# Antibody Fv replacements at the surface of 2-iminobutanoate/2-iminopropanoate deaminase

The target is 2-iminobutanoate/2-iminopropanoate deaminase.

Target sequence (residues unprefixed below): MFKVIQTNKVASPLGPYVQGSIFNNIMFISGQIGLNKKYNFLNKNITEETMFILNNINHILQEGEFKVNNIIKTTVYVTDIHDLKKINIAYENFFLNHNSKFPTRSCVQVVNLPYGANLEIEAIAMKNL

Starting Fv (heavy chain H: and light chain L:, each numbered sequentially): VH: EVQLVESGGGLVQPGGSLRLSCAASGFTISDYNMSWVRQAPGKGLEWVSVIVLRGSISYADSVKGRFTISRHNSKNTLYLQMNSLRAEDTAVYYCARLGNVDQVWGQGTTVTVSS VL: DIVMTQSPSFLSASVGDRVTITCRASQGIVNYLAWYQQKPGKAPKLLIYAADKLESGVPSRFSGSGSGTEFTLTISSLQPEDFATYYCQQSFDVYSITFGQGTKLEIK

The two are predicted to dock like this:
């Protein structure tokens, strides 16, 4: 069963993609950046930016009736790998706040992100059948 | 039913030691962040310490080096070992499961530090 | 540490009044903010979590709003059982949880 996920709690897509999609018990979540619904960028504190991005991922999860502890994989894209220590602090706090073990993760530095973002995170979640 | 029950409070002299216990029922203690929060008479709430679900620990500056949080997973019990007690440690001590969701508080146990 | 500052520290009100309590964080905490009610001799009781979500069993006259650094607890029509002390708490940093100093709500 294929289902598109869309919630008004997260900024509308800025291009030809959906916020999330579900096939059976697996959800794919598009990369989130630190833009709010008014398109103001949260870029002054990487720790707050990280938590905001992950909270948006949670809004998308909730719309599809998934929970944070269903996340099995994240991919973290940064423009400055030296931010990773601060990103890890917020990242850890997010999962602990939602009573979740950590998912598998890749982290890579990239040249640029959309709209000059410092950070983008995408996720894959899976429920038990 | 989810419950936290504290015990081990009492009267102790300055410089003394006391161990608080918190028995958990209805959930597995190691799946959650477990905290101690205290409240001095007539004062607000003060977070004391946490052991998070994966075992990492943190303390408030006011108790670092004197207090030790731990848990015994097979007994489903959280502990607070309090050493070098001071008059300002006088408070009701709450055991709490804290986080953004699914919070639980115990009823508290009273610690009085008086000469 | 993230400092949480409540306003006011004391509030006098009558049954039926609408009351508002504010909480400011020293840095952005997104929506990682809870509100508690505490009566003398009792443990704190959770009212609101995630800034604006009502805890199960809490009367709908309680509501929360805000995000970032500014948060508000509202009681729409005060009842006799609502006279208590109220605390906000951030969980943005689970390794250093902090509470506001409290707001005592008294009968006028």
């Amino acid at each position: 069963m294929f289902k598109v996920i869309q919630t008004n709690k997260v900024a509308s897509p800025l291009g030809p993609y959906v916020q999330g999609s579900i096939f059976n018990n697996i959800m794919f979540i598009s990369g989130q950046i630190g833009l709010n619904k008014k398109y103001n960028f949260l870029n002054k504190n990487i720790t707050e930016e990280t938590m905001f991005i992950l909270n948006n991922i949670n809004h998308i999860l909730q719309e599809g009736e998934f929970k944070v502890n269903n996340i099995i994989k994240t991919t973290v894209y940064v423009t400055d790998i030296h931010d990773l220590k601060k990103i890890n602090i917020a990242y850890e706090n997010f999962f602990l706040n939602h009573n979740s073990k950590f998912p598998t993760r890749s982290c890579v530095q990239v040249v640029n992100l959309p709209y000059g973002a410092n950070l983008e995170i995408e996720a894959i979640a899976m429920k038990n059948l | 039913e989810v419950q936290l029950v504290e015990s081990g409070g009492g009267l102790v002299q300055p410089g003394g030691s006391l161990r608080l216990s918190c028995a958990a029922s209805g959930f597995t203690i190691s799946d959650y962040n477990m905290s101690w929060v205290r409240q001095a008479p007539g004062k607000g709430l003060e977070w004391v310490s946490v052991i998070v679900l994966r075992g990492s620990i943190s303390y408030a500056d006011s108790v670092k080096g004197r207090f030790t949080i731990s848990r015994h997973n097979s007994k489903n019990t959280l502990y607070l070992q309090m050493n070098s007690l001071r008059a300002e440690d006088t408070a009701v001590y709450y055991c709490a499961r804290l986080g953004n969701v699914d919070q639980v508080w115990g009823q508290g146990t009273t610690v009085t530090v008086s000469s | 540490d993230i400092v949480m500052t409540q306003s006011p520290s004391f509030l006098s009100a009558s049954v039926g009044d609408r009351v508002t309590i504010t909480c400011r964080a020293s840095q952005g905490i997104v929506n990682y903010l809870a509100w508690y009610q505490q009566k003398p001799g009792k443990a704190p009781k959770l009212l609101i979590y995630a800034a604006d979500k009502l805890e199960s069993g809490v009367p709908s006259r309680f509501s929360g709003s805000g995000s970032g650094t500014e948060f508000t607890l509202t009681i729409s029509s005060l009842q006799p059982e609502d006279f208590a002390t109220y605390y906000c708490q951030q969980s943005f940093d689970v390794y250093s949880i902090t509470f506001g100093q409290g707001t005592k709500l008294e009968i006028k």

All structures and binding outcomes here come from computed predictions, and none is measured.

## The light chain against the target helices

The predicted verdict on H:Tyr32Gln with L:Tyr32Ser is much worse binding than the starting design. In the start, H:Tyr32 rests against target Asn99, while L:Tyr32 in CDR-L1 contacts Met51, Asn55, Asn97 and His98 and hydrogen-bonds to Asn55. Serine keeps a hydroxyl but lacks the ring's reach and surface. The mutant has no reliable modelled placement, so neither replacement can be blamed alone.

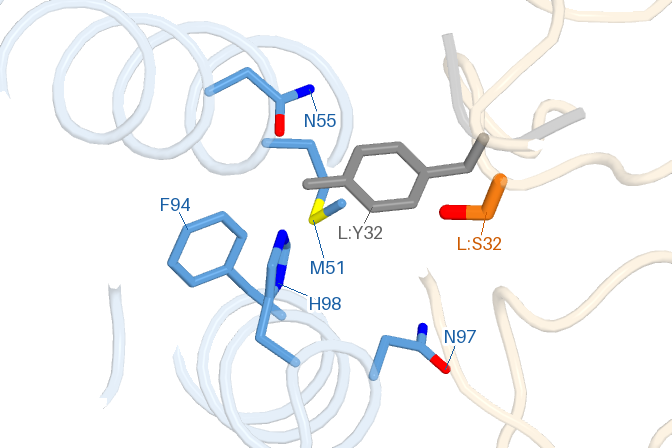
L:Tyr32Ser near target Met51, Asn55, Asn97 and His98, with the old side chain gray, the new one orange and target residues blue. Dashes in these pictures mark polar contacts in a single prediction; some don't hold up in repeat predictions, and the text doesn't count them.

For the L:Tyr32Gln and L:Phe92Met mutant, the interface is predicted to bind far worse. Of the tyrosine's partners, glutamine retains only Met51. L:Met92 in CDR-L3 keeps the phenylalanine's contacts with Glu48 and Met51, adding Thr47 and a backbone hydrogen bond to Asn93. However, H:Asn100 and L:Ser91 each give up a hydrogen bond to Asn97. The likeliest inference is that the tyrosine ring bridges the target's helices in a way that a flexible amide cannot.

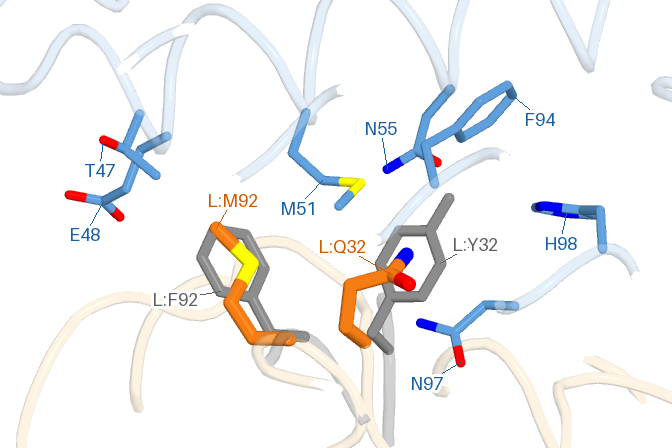
L:Tyr32Gln and L:Phe92Met beside target Thr47, Glu48, Met51, Asn55, Asn97 and His98.

## Around target Leu96 and the adjoining loop

H:Arg54Val, H:Gly99Asn and H:Asn100Tyr together give a predicted improvement on the starting design. In CDR-H2, arginine contacted only Phe102, whereas valine also meets Leu96 and Lys101. A compact, uncharged side chain plausibly suits this largely nonpolar patch beside a lysine. In CDR-H3, H:Asn99 adds a hydrogen bond to target Asn99, where glycine only grazed Asn97. H:Tyr100 lies against Asn97 and His98, although the asparagine's backbone bonds to Asn97 are absent from this model. The gain belongs to the group, and all three replacements pass into the incumbent, the best design so far.

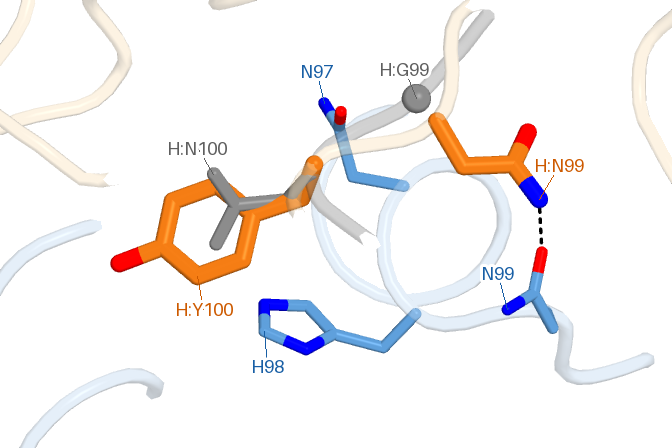
H:Asn100Tyr and H:Gly99Asn with target Asn97, His98 and Asn99.

With H:Asp31Thr and L:Val94Gln, the computed verdict is worse binding. H:31 only skirts target Asn99 with either side chain. L:Gln94 keeps the backbone bond to Asn93 and adds a hydrogen bond to Asn97, but loses valine's contact with Leu96. CDR-H3 also gains hydrogen bonds, so the decline suggests that extra polar contacts do not make up for nonpolar cover of Leu96.

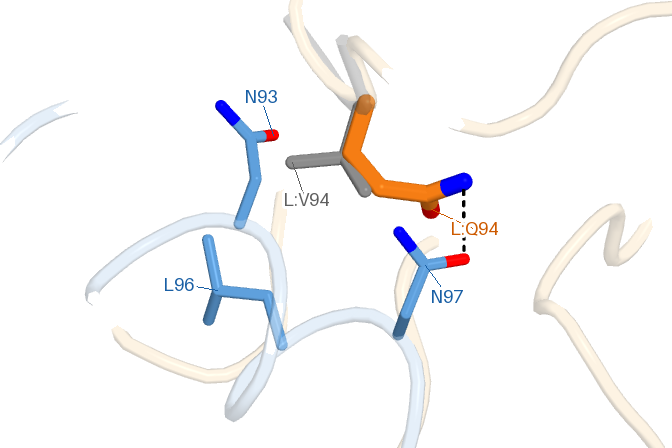
L:Val94Gln with target Asn93, Leu96 and Asn97.

The mutant carrying H:Leu53Ile, L:Tyr32Asp and L:Phe92Leu is expected to bind far worse. In the incumbent, H:Leu53 touches Leu96, Asn99 and Ser100, L:Phe92 touches Thr47 and Met51, and L:Tyr32 hydrogen-bonds to Asn55 and His98. No dependable complex emerges for comparison. Placing a short, charged aspartate beside Met51 is the most drastic change, and the result fits the earlier losses of this tyrosine, though none is tested alone.

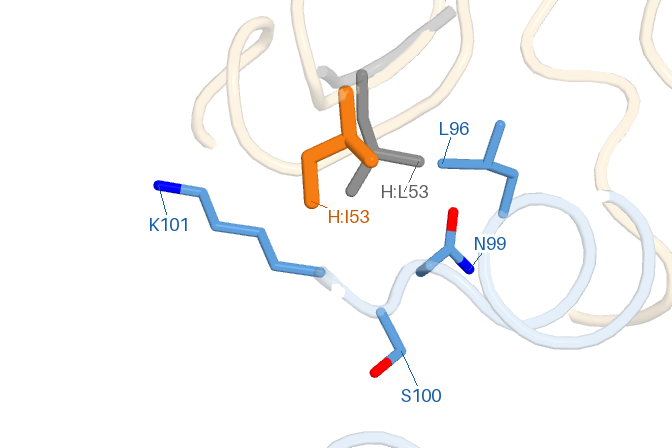
H:Leu53Ile near target Leu96, Asn99, Ser100 and Lys101.

H:Val54Asp with L:Ser91Arg is a large predicted regression from the incumbent. Valine sits against Leu96, Lys101 and Phe102, and serine hydrogen-bonds to Asn97 through both backbone and side chain. The mutant's position on the target is uncertain, so any explanation rests on chemistry. Aspartate brings charge to nonpolar neighbours despite the nearby lysine, and arginine may be too bulky for the serine's site.

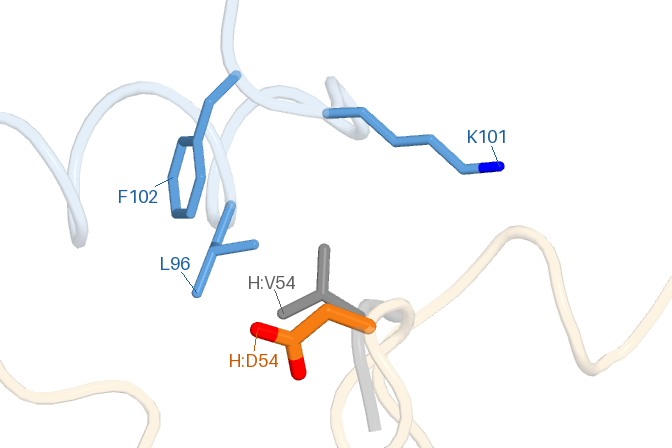
H:Val54Asp near target Leu96, Lys101 and Phe102.

For H:Val52Thr and H:Gln103His, the prediction is improved binding. Threonine resembles valine in shape and preserves its contact with Leu96, while neither residue at H:103 holds a contact with the target. The new feature is a hydrogen bond from H:Asp102 to target Asn99. An indirect adjustment of CDR-H3 is possible, but the contacts do not establish it. Both replacements join the incumbent.

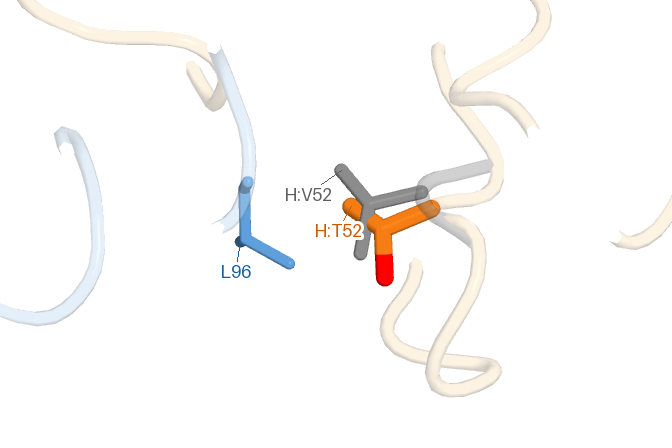
H:Val52Thr beside target Leu96.

## The rim near Glu48 and positions behind the interface

In the H:Asp102Tyr and L:Gly28Lys mutant, the modelled interface binds far worse. Lysine forms a salt bridge with Glu48, which glycine hardly reaches. Tyrosine, however, gives up the aspartate's bond to target Asn99 and makes no lasting contact. Also lost are a backbone bond from H:Tyr100 to Asn97, the incumbent's hydrogen bond from L:Asn31 to Asn55, and L:Tyr32 packing against Asn55. The salt bridge apparently cannot offset these losses.

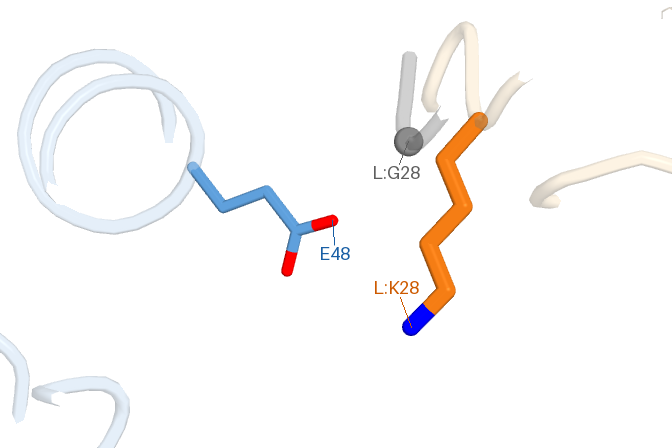
L:Gly28Lys beside target Glu48.

L:Gly28Arg with L:Asp93Gln marks a predicted regression from the incumbent. Arginine also pairs with Glu48, and L:93 remains marginal to Asn93. L:Val30 loses Met51, and the L:Asn31 bond to Asn55 again disappears. Since both basic replacements at L:28 accompany that loss, glycine may permit a CDR-L1 conformation that long side chains disturb.

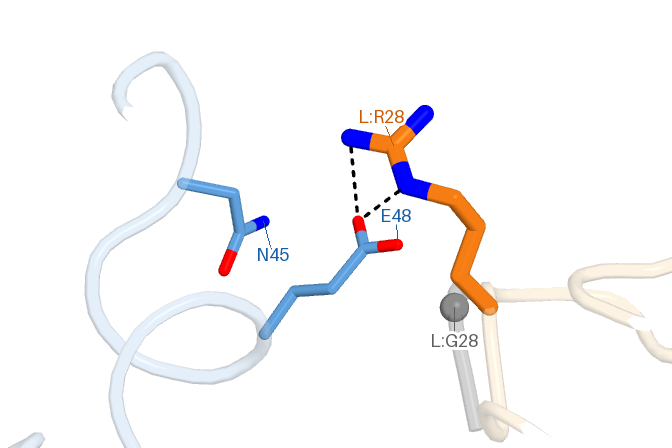
L:Gly28Arg with target Asn45 and Glu48.

The computed verdict on H:Met34Leu with L:Ser96Ala is improved binding. Neither position engages the target steadily before or after replacement. Elsewhere, H:Asn99 gains hydrogen bonds to the backbone of Leu96 and Asn97. These conservative changes may help seat the binding loops, although no direct contact accounts for the gain. The incumbent takes on both.

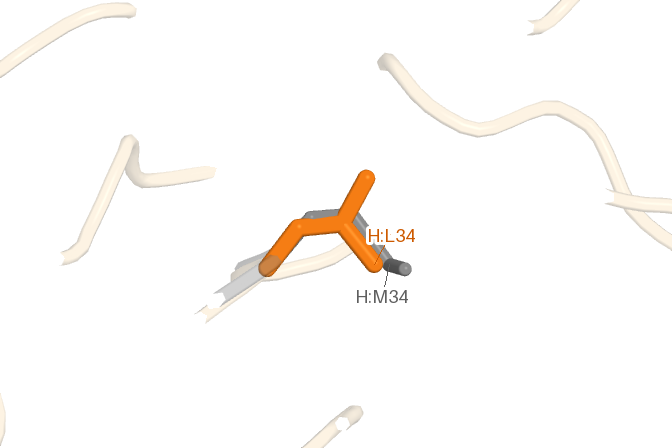
H:Met34Leu, with no target residue close enough to be drawn.

## Contacts with Asn55 and the Asn99–Phe102 loop

For the H:Leu53Asn, H:Val101Pro and L:Asn31Ser mutant, the interface is predicted to bind far worse. H:Asn53 exchanges leucine's broad contact with Leu96, Asn99, Ser100 and Lys101 for a hydrogen bond to the Ser100 backbone. L:Ser31 loses the bond to Asn55. H:101 is peripheral with either residue, but proline constrains the backbone, which may explain why neighbouring H:Tyr100 loses its backbone bonds to Asn97 and H:Asn99 its bond to Leu96.

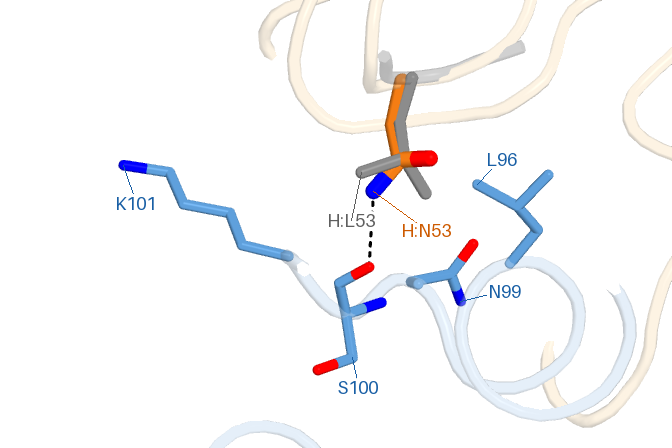
H:Leu53Asn with target Leu96, Asn99, Ser100 and Lys101.

H:Asp102Thr, L:Val30Ile and L:Asp93Ser together fall behind the incumbent in predicted binding. Threonine fails to keep the aspartate's bond to target Asn99, as tyrosine did before. Isoleucine meets the same Met51 and Phe52 as valine, so its added bulk finds no new partner, and L:93 still only brushes Asn93. The bonds from L:Asn31 to Asn55 and from H:Asn99 to Leu96 also lapse, suggesting a loosening on both sides of the site.

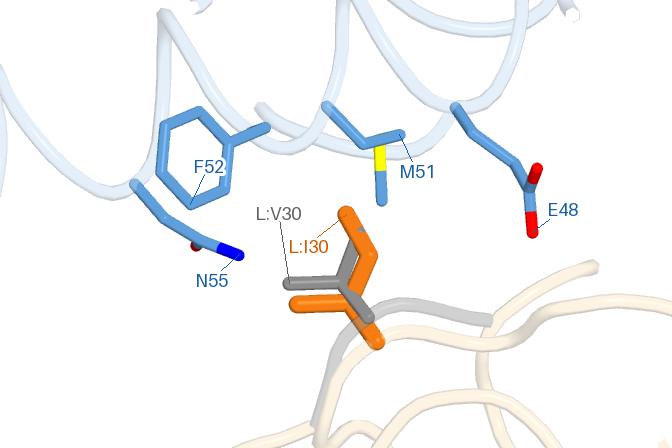
L:Val30Ile with target Glu48, Met51, Phe52 and Asn55.

With L:Asn31Ser and L:Asp93Gly, the modelled verdict is worse binding. The shorter serine again fails to hydrogen-bond to Asn55. L:Phe92 gains a backbone bond to Asn93, but H:Asn99 loses its bond to Leu96. L:Gly93 is as peripheral as the aspartate. Every mutant that replaces L:Asp93 declines, so an indirect role is possible, though its slight contact does not explain the pattern.

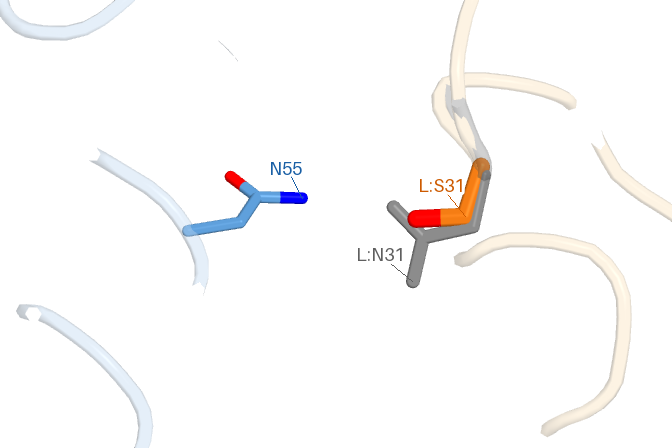
L:Asn31Ser beside target Asn55.

The H:Val54Ile, H:Asn99Gly and H:Val101Thr mutant is predicted to bind about as well as the incumbent, which is retained. Isoleucine keeps Leu96 and Phe102 but not Lys101, and H:Thr101 loses valine's faint contacts. Restoring glycine removes the hydrogen bonds of H:Asn99, the H:Asp102 bond also goes, and L:Lys53 approaches the like-charged Lys9. The contacts do not explain the steady outcome, which cautions against treating these hydrogen bonds as essential.

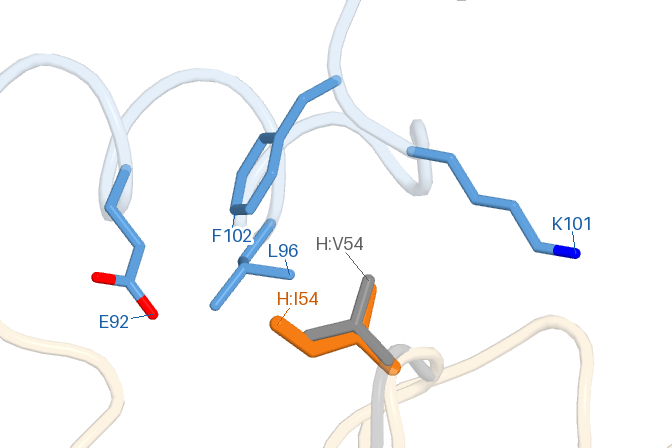
H:Val54Ile with target Glu92, Leu96, Lys101 and Phe102.

## The assembled interface

The best design carries H:Met34Leu, H:Val52Thr, H:Arg54Val, H:Gly99Asn, H:Asn100Tyr, H:Gln103His and L:Ser96Ala. Its interface is modelled with confidence, and its predicted binding is far better than that of the start.

Its sequence is: VH: EVQLVESGGGLVQPGGSLRLSCAASGFTISDYNLSWVRQAPGKGLEWVSVITLVGSISYADSVKGRFTISRHNSKNTLYLQMNSLRAEDTAVYYCARLNYVDHVWGQGTTVTVSS VL: DIVMTQSPSFLSASVGDRVTITCRASQGIVNYLAWYQQKPGKAPKLLIYAADKLESGVPSRFSGSGSGTEFTLTISSLQPEDFATYYCQQSFDVYAITFGQGTKLEIK

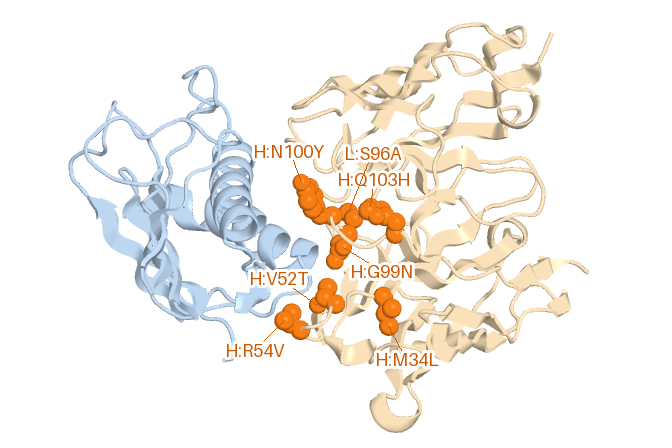
The whole final complex, with the target pale blue, the binder pale orange and side chains that differ from the start as orange spheres.

The predictions favor close cover of Leu96 and the adjoining loop: leucine at H:53, valine or perhaps isoleucine at H:54, and compact residues at H:52 and L:94. L:Tyr95 adds to this cover and hydrogen-bonds to Glu92. On the helix bearing Met51, they favor aromatic rings at L:32 and L:92, valine at L:30, and an asparagine at L:31 that reaches Asn55. L:Tyr32 appears especially important, since every mutant lacking it falls far behind.

Between these patches, the models favor small polar L:Ser91 and the backbone and ring of H:Tyr100 against Asn97. H:Tyr32 rests against target Asn99, and H:Asn33 bonds to the Leu96 backbone. H:Asn99 and H:Asp102 add hydrogen bonds that may be dispensable.

The predictions argue against trading nonpolar contact for charge or an extra hydrogen bond, crowding L:91, placing proline at H:101, and reaching for Glu48 from L:28 at the expense of the Asn55 contact. Because every mutant combines replacements, these preferences remain inferences from groups of changes.